# Mutating a nanobody against a Pseudomonas CdiI domain protein

The target was a CdiI immunity protein domain-containing protein from Pseudomonas, possibly just one domain of it, and the binder was a 118-residue nanobody.

Target sequence: MKNNYPELFQFFGCYFHQDWMCESSEPDDVVNLFVSESVPQTIEAVKKEILVLLMMSFGEEELREFLMDEMPCNYCYWLDWESAEAWLNHILEILSSDNVDLDEC

Starting nanobody: EVQLVESGGRLVRTGGSLRLSCAASGSTFSISYMGWFRQAPGKEREVVALIFIGLGITWHADFVKGRFTISRDNAKNTVYLQMNSLKPEDTAVYYCAATSLRDRRLYWGQGTQVTVSS

Co-folded model of the target and the binder:
Amino acid sequence: MKNNYPELFQFFGCYFHQDWMCESSEPDDVVNLFVSESVPQTIEAVKKEILVLLMMSFGEEELREFLMDEMPCNYCYWLDWESAEAWLNHILEILSSDNVDLDEC
Amino acid sequence: EVQLVESGGRLVRTGGSLRLSCAASGSTFSISYMGWFRQAPGKEREVVALIFIGLGITWHADFVKGRFTISRDNAKNTVYLQMNSLKPEDTAVYYCAATSLRDRRLYWGQGTQVTVSS
Repeated sequence: MKNNYPELFQFFGCYFHQDWMCESSEPDDVVNLFVSESVPQTIEAVKKEILVLLMMSFGEEELREFLMDEMPCNYCYWLDWESAEAWLNHILEILSSDNVDLDEC
Repeated sequence: EVQLVESGGRLVRTGGSLRLSCAASGSTFSISYMGWFRQAPGKEREVVALIFIGLGITWHADFVKGRFTISRDNAKNTVYLQMNSLKPEDTAVYYCAATSLRDRRLYWGQGTQVTVSS
């Protein structure tokens, strides 16, 4: 599973590590830090992997296991989001808000 | 249940342009993600472009960046792939794919052949 999503593995491991709340008070701040520190190619790779993950996953239980056990992500998203999909779509929105190649429309 | 029908594939010369269409029918209100994939003879199927239908968020592969654009008609369950500056290496069967969350299934179209001649 994680071998198919190396950029997500790196993203969650580096930014949602076990002590992430010592560095940021909100999950969105963590995602924004990633955007501020990353070259556009890395941001697009994470965005692709989220889209592929969401296209290939068919339920909350599968997504939760991926995020919590395989990455792992150390943010308990269900306290703030109704589902992993909802949170991942929100991350996509943040990753796409910075004037990417297709924003002129 | 969802059916996907691609159209628009044909023979074009290098530097030419095409627009592919993928019309979705059936239980389409639950389609959340769509995309274009391609497969050349003897090669693995590869992702070309993806779209999250809800917010219109798109992604394009590096090998087509600046040349291909995925888009959606908001009034229809149709996605497009505008293909510009075509190269012989773009020759492939292009497939549309869609994820239905209600059906918990990934649907594929039959494919449309694009051939780019020197």

The site comprised two helical stretches of the target, E44 to M56 and E85 to S96, together with loop residues S57 and F58. Numbering is sequential along each chain and follows no antibody scheme. Nothing was measured: both the structures and the outcomes came from computational prediction.

Each variant was made from, and compared with, the best design so far, called the baseline.

## L50V

Binder L50, in CDR2, lay against target L51 and M55. Shortening it to valine was predicted to be severely damaging. No reliable binding mode emerged, perhaps because valine could not reach far enough to cover this hydrophobic patch. The starting design remained the baseline.

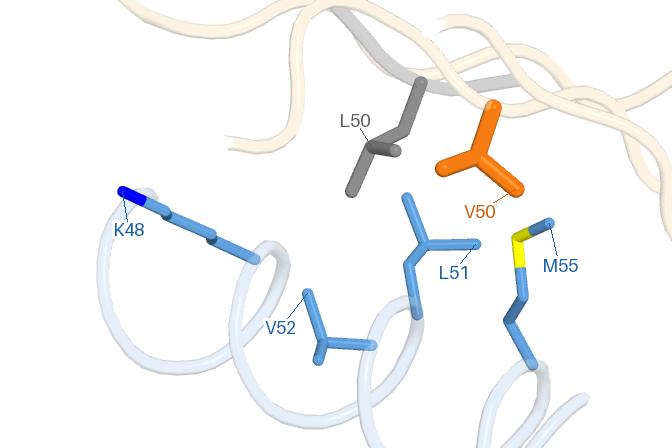
L50V beside target K48, L51, V52 and M55, with the old side chain gray, the new one orange and target residues blue. Throughout, dashed lines are the polar contacts of just the one model drawn; only those that persist from model to model count as bonds in the text.

## T99I

In CDR3, T99 touched target M55 and hydrogen-bonded to its backbone. Isoleucine here was predicted to destabilize the complex greatly, and the nanobody could no longer be placed with confidence. The mutation both removed a hydroxyl and added bulk, and this variant alone could not separate the two effects.

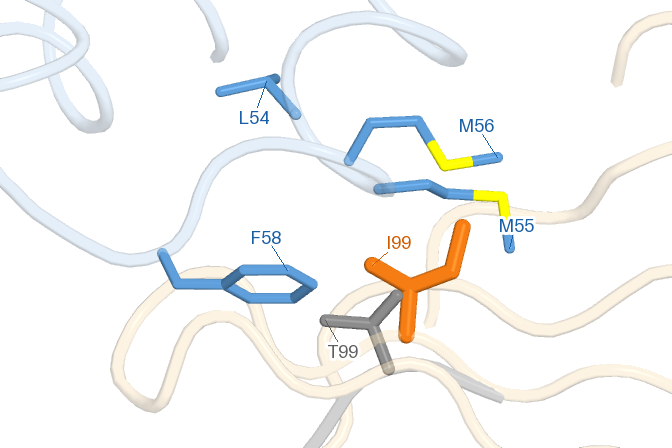
T99I overlaid on the baseline pose, with target L54, M55, M56 and F58.

## Y33W

Tryptophan replaced Y33 of CDR1, which rested on target L54 and M55 and hydrogen-bonded to target E85 and N89. Binding was predicted to weaken sharply, with no dependable arrangement of the two chains. The larger indole probably could not reproduce tyrosine's combination of ring fit and hydroxyl position.

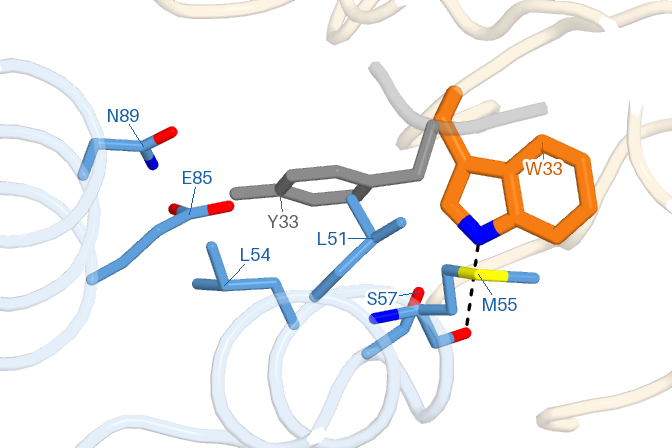
Y33W among target L51, L54, M55, S57, E85 and N89.

## I31F

Also in CDR1, I31 had no persistent contact with the target. Its mutation to phenylalanine was predicted to be highly advantageous, and this variant became the baseline. F31 made no lasting contact either, but binder framework residue F37 now met target M55, and binder R104 formed a salt bridge with target E85. The ring may have acted indirectly, by altering how the loops sat.

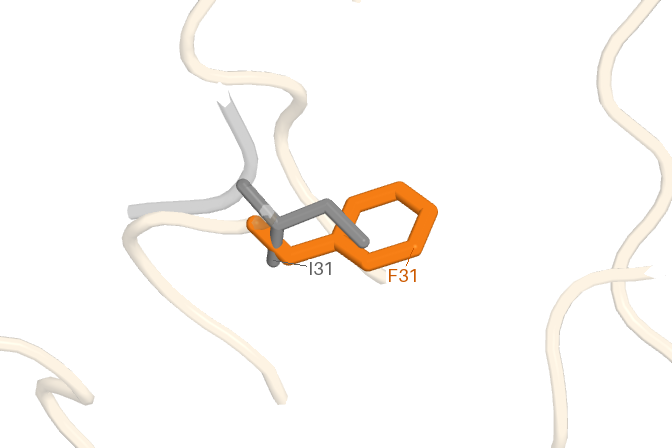
I31F, with no target residue near enough to draw.

## G54P

Binder G54, a CDR2 residue without a steady target partner, was changed to proline. The mutation was predicted to be tolerated but brought no gain, so it was not kept. Proline likewise stayed off the target, and the loop apparently accepted its more restricted backbone.

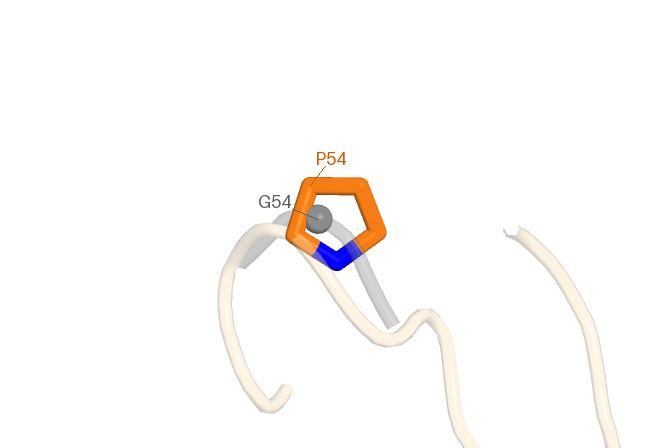
G54P, with no target residue within drawing range.

## T99M

In this baseline, binder T99 still hydrogen-bonded to the backbone of target M55. With methionine in its place, the prediction was for much weaker binding. The pose became uncertain, suggesting that a long side chain was hard to accommodate here even when flexible and unbranched.

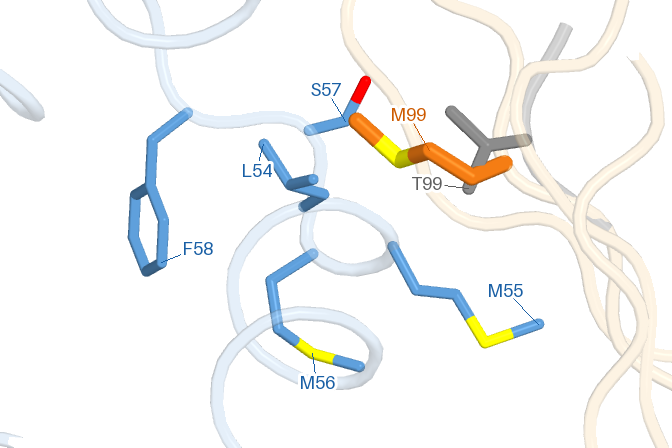
T99M superimposed on the baseline pose, near target L54, M55, M56, S57 and F58.

## A98Y

The neighbouring CDR3 residue, A98, only grazed target M55. Tyrosine at this position was predicted to destabilize the complex severely. Its contact with M55 was just as marginal, so the interface offered no explanation, although a large ring could have crowded the base of the loop.

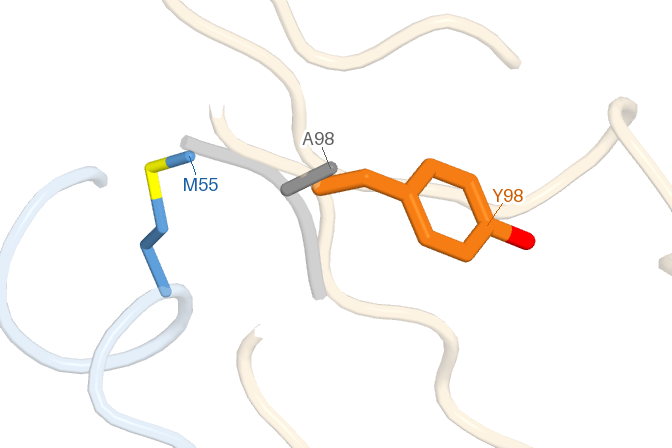
A98Y and target M55.

## L106Y

Further along CDR3, L106 leaned on target M56. Exchanging it for tyrosine was predicted to be very damaging, and left no trustworthy model of the complex. A rigid ring with a polar tip may have fitted against the methionine less well than the compact, aliphatic leucine.

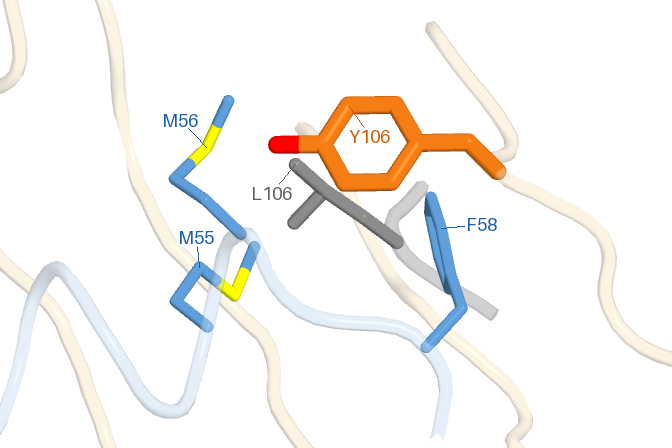
L106Y with target M55, M56 and F58.

## F52N

F52 in CDR2 pressed its ring against target N89. Asparagine was predicted to strengthen binding, and the mutation joined I31F in the baseline. N52 hydrogen-bonded to target N89, while binder L55 gained packing against that same residue. An amide plausibly suited this polar partner better than a phenyl ring, which can cover polar atoms but offers them no conventional hydrogen bond.

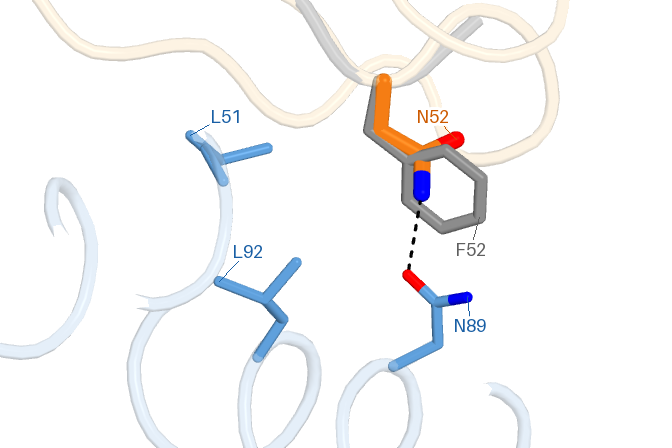
F52N alongside target L51, N89 and L92.

## D103G

Glycine was substituted for D103, a CDR3 residue with no consistent target contact. This was predicted to destabilize the complex, and aspartate stayed. G103 did not engage the target either, leaving the cause unclear. Extra backbone freedom may have made the loop costlier to order.

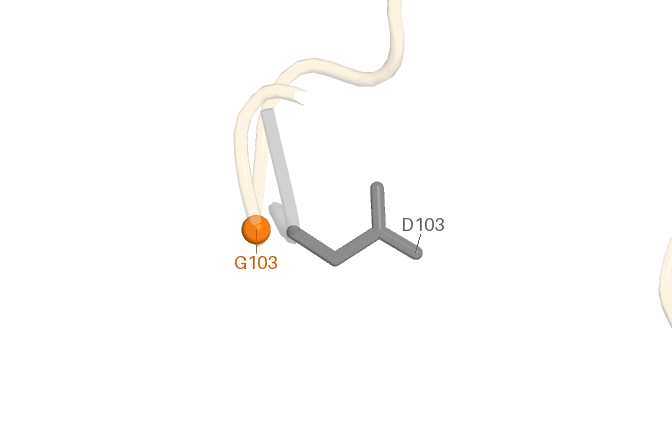
D103G, with no target residue close enough to appear.

## L50I

Binder L50, which at this stage contacted target L51, was swapped for its isomer isoleucine. Weaker binding was predicted, even though I50 reached target V52 and M55 as well as L51. Isoleucine and valine both branch at the beta carbon, so the two results suggested that leucine's shape mattered beyond its hydrophobicity.

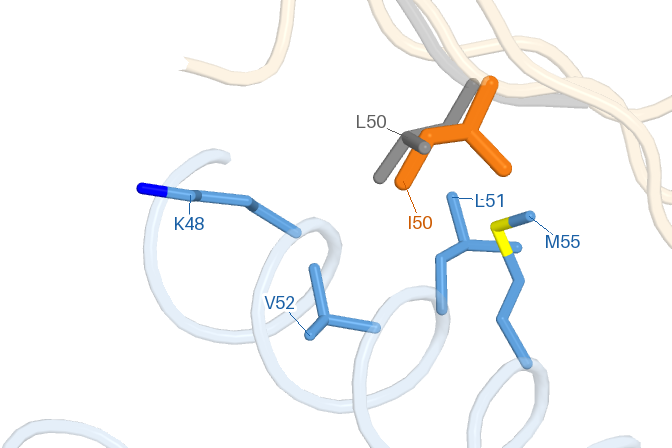
L50I facing target K48, L51, V52 and M55.

## M34G

In CDR1, M34 made only glancing contact with target M55. Removing its side chain by mutation to glycine was predicted to stabilize the complex, and the baseline became I31F/M34G/F52N. G34 remained at the margin of target M55, but binder Y33 now packed against target E85 in addition to hydrogen-bonding with it. The added room or flexibility may have let the tyrosine settle more closely.

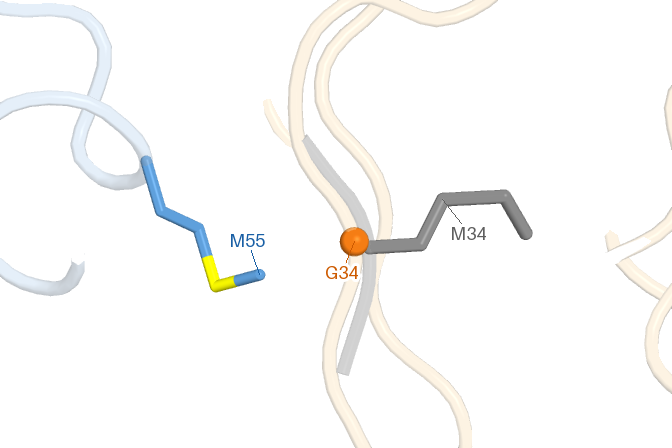
M34G shown with target M55.

## L106K

By now binder L106 sat against both M55 and M56 of the target. A lysine there was predicted to be damaging. It merely brushed target M55, M56 and S57, and binder F37 lost its contact with M55. A charged, mobile side chain was probably a poor cover for the methionines.

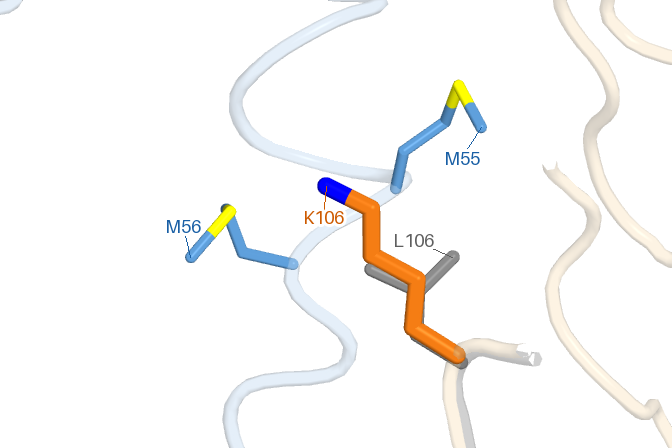
L106K next to target M55 and M56.

## T99Y

Binder T99, with its hydrogen bond to the target M55 backbone, was next replaced by tyrosine. A large loss of binding strength was predicted. The ring lay against target M55 and S57, but the hydrogen bond was gone, as was the packing of binder F37 on M55. As with isoleucine and methionine, excess bulk seemed a likely cause.

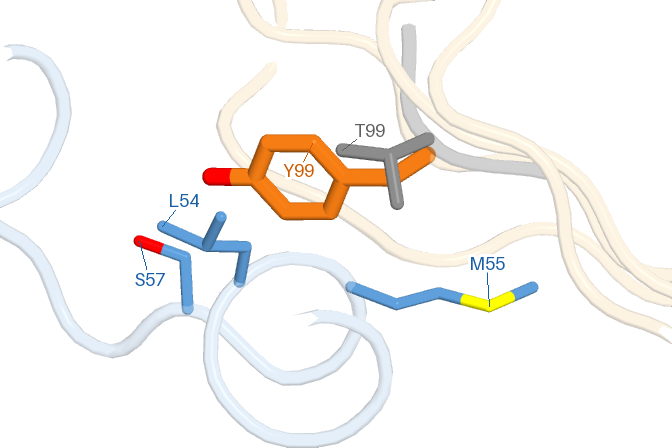
T99Y beside target L54, M55 and S57.

## G35V

G35 of CDR1 scarcely reached target M55. Introducing valine was predicted to weaken binding. V35 did pack against M55, and binder L50 picked up target K48, but binder F37 came away from M55. The new side chain may have occupied space that the methionine needed to nestle against the framework.

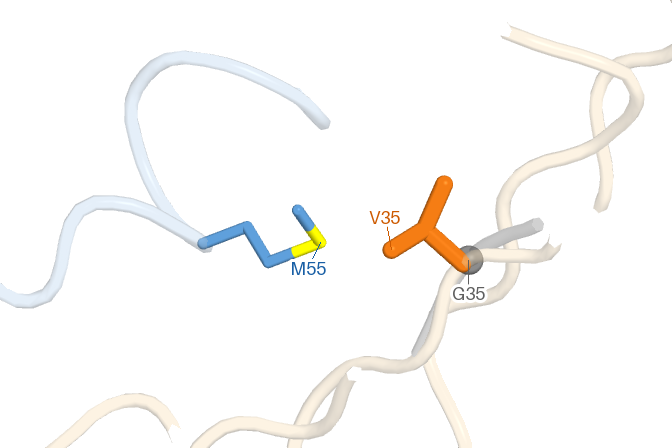
G35V near target M55.

## Y33E

Binder Y33 now packed against target L54, M55 and E85 and hydrogen-bonded to E85 and N89. Mutation to glutamate was predicted to destabilize the complex. E33 retained contact with target L54 and M55 but lost the hydrogen bonds, and its charge may have been repelled by target E85. Together with the tryptophan result, this pointed to a specific need for tyrosine.

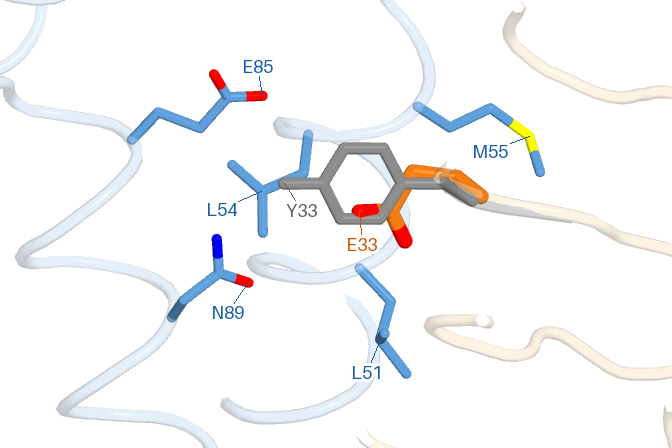
Y33E with target L51, L54, M55, E85 and N89.

## D103T

Binder D103, still without a regular partner on the target, was changed to threonine. The predicted effect was neutral, and the baseline was retained. T103 also formed no steady contact. The negative charge thus appeared dispensable, which made flexibility the more plausible reading of the glycine result.

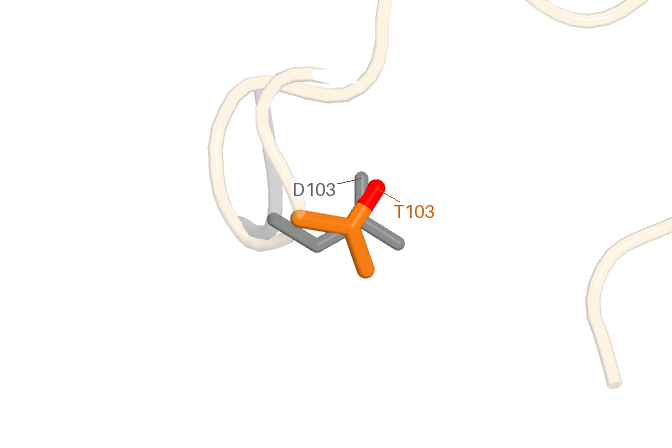
D103T, with no target residue nearby to show.

## A97Y

At the start of CDR3, A97 lay at the fringe of target M55. Enlarging it to tyrosine was predicted to be damaging. Y97 hardly touched M55 either; binder V47 gained contact with target K48, while binder F37 lost M55. That exchange suggested that the ring had shifted the nanobody's seating.

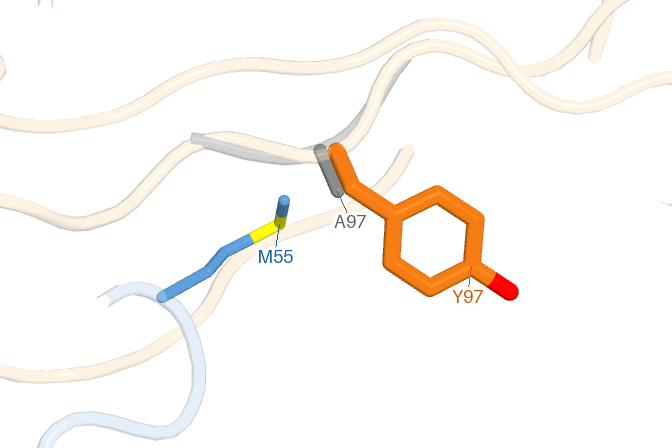
A97Y in relation to target M55.

## T99V

Valine, which has nearly threonine's shape, replaced binder T99, the hydrogen-bond partner of the target M55 backbone. The mutation was predicted to be tolerated, with no clear advantage, and was not carried forward. V99 packed against target M55 without the hydrogen bond, while binder F37 and L106 both lost their packing on it. Size therefore seemed more important than the hydroxyl, though the larger residues had not all been tried on this baseline.

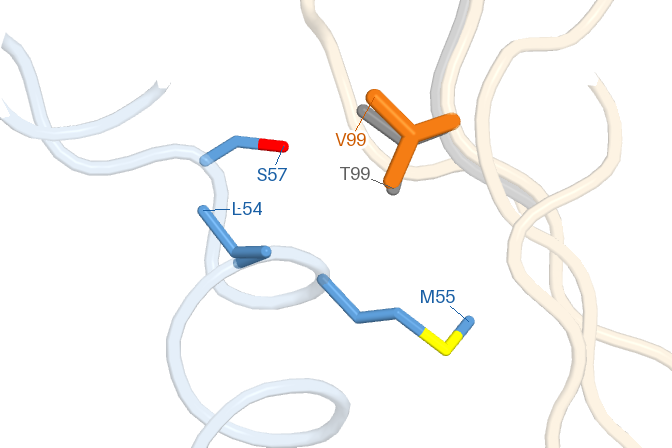
T99V alongside target L54, M55 and S57.

## The resulting design, I31F/M34G/F52N

The best design overall carried I31F/M34G/F52N. It was predicted to bind much more strongly than the starting nanobody, with a confidently modelled interface.

Final sequence: EVQLVESGGRLVRTGGSLRLSCAASGSTFSFSYGGWFRQAPGKEREVVALINIGLGITWHADFVKGRFTISRDNAKNTVYLQMNSLKPEDTAVYYCAATSLRDRRLYWGQGTQVTVSS

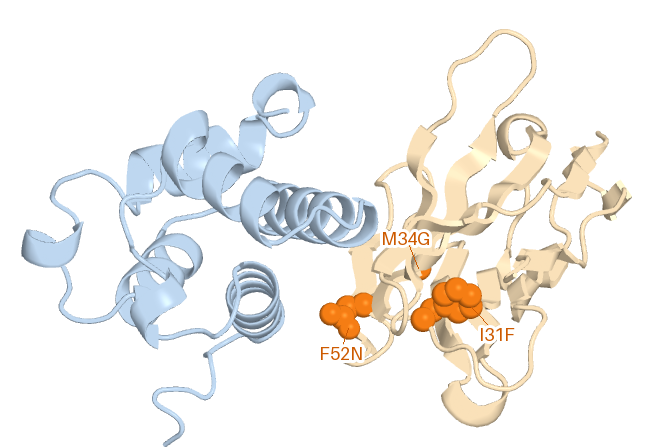
The whole final complex, with the target pale blue, the binder pale orange and the side chains changed by I31F/M34G/F52N as orange spheres.

## What the predictions favored for this target

The modelled interface centred on target M55 and its hydrophobic neighbours, enclosed by binder Y33, F37, L50, T99 and L106. Around that core, binder T58 and W59 engaged target E44, K47 and K48, while binder L55 and I57 covered target N89, L92, E93 and S96. Binder R104 paired with target E85 and made a backbone hydrogen bond to target S57. These outer residues and binder F37 were never mutated, so their preferences remained untested.

On the binder, the predictions favored tyrosine at 33 to bridge the hydrophobic patch and its polar edge, leucine at 50 and 106, asparagine at 52 to meet target N89, and a small threonine or valine at 99. Phenylalanine at 31 and glycine at 34 were also favored, apparently through indirect effects.

They argued against beta branching at 50, tryptophan or glutamate at 33, tyrosine or lysine at 106, and glycine at 103. The most consistent warning was against added bulk at binder positions 35, 97, 98 and 99, where small side chains probably left target M55 the room it needed.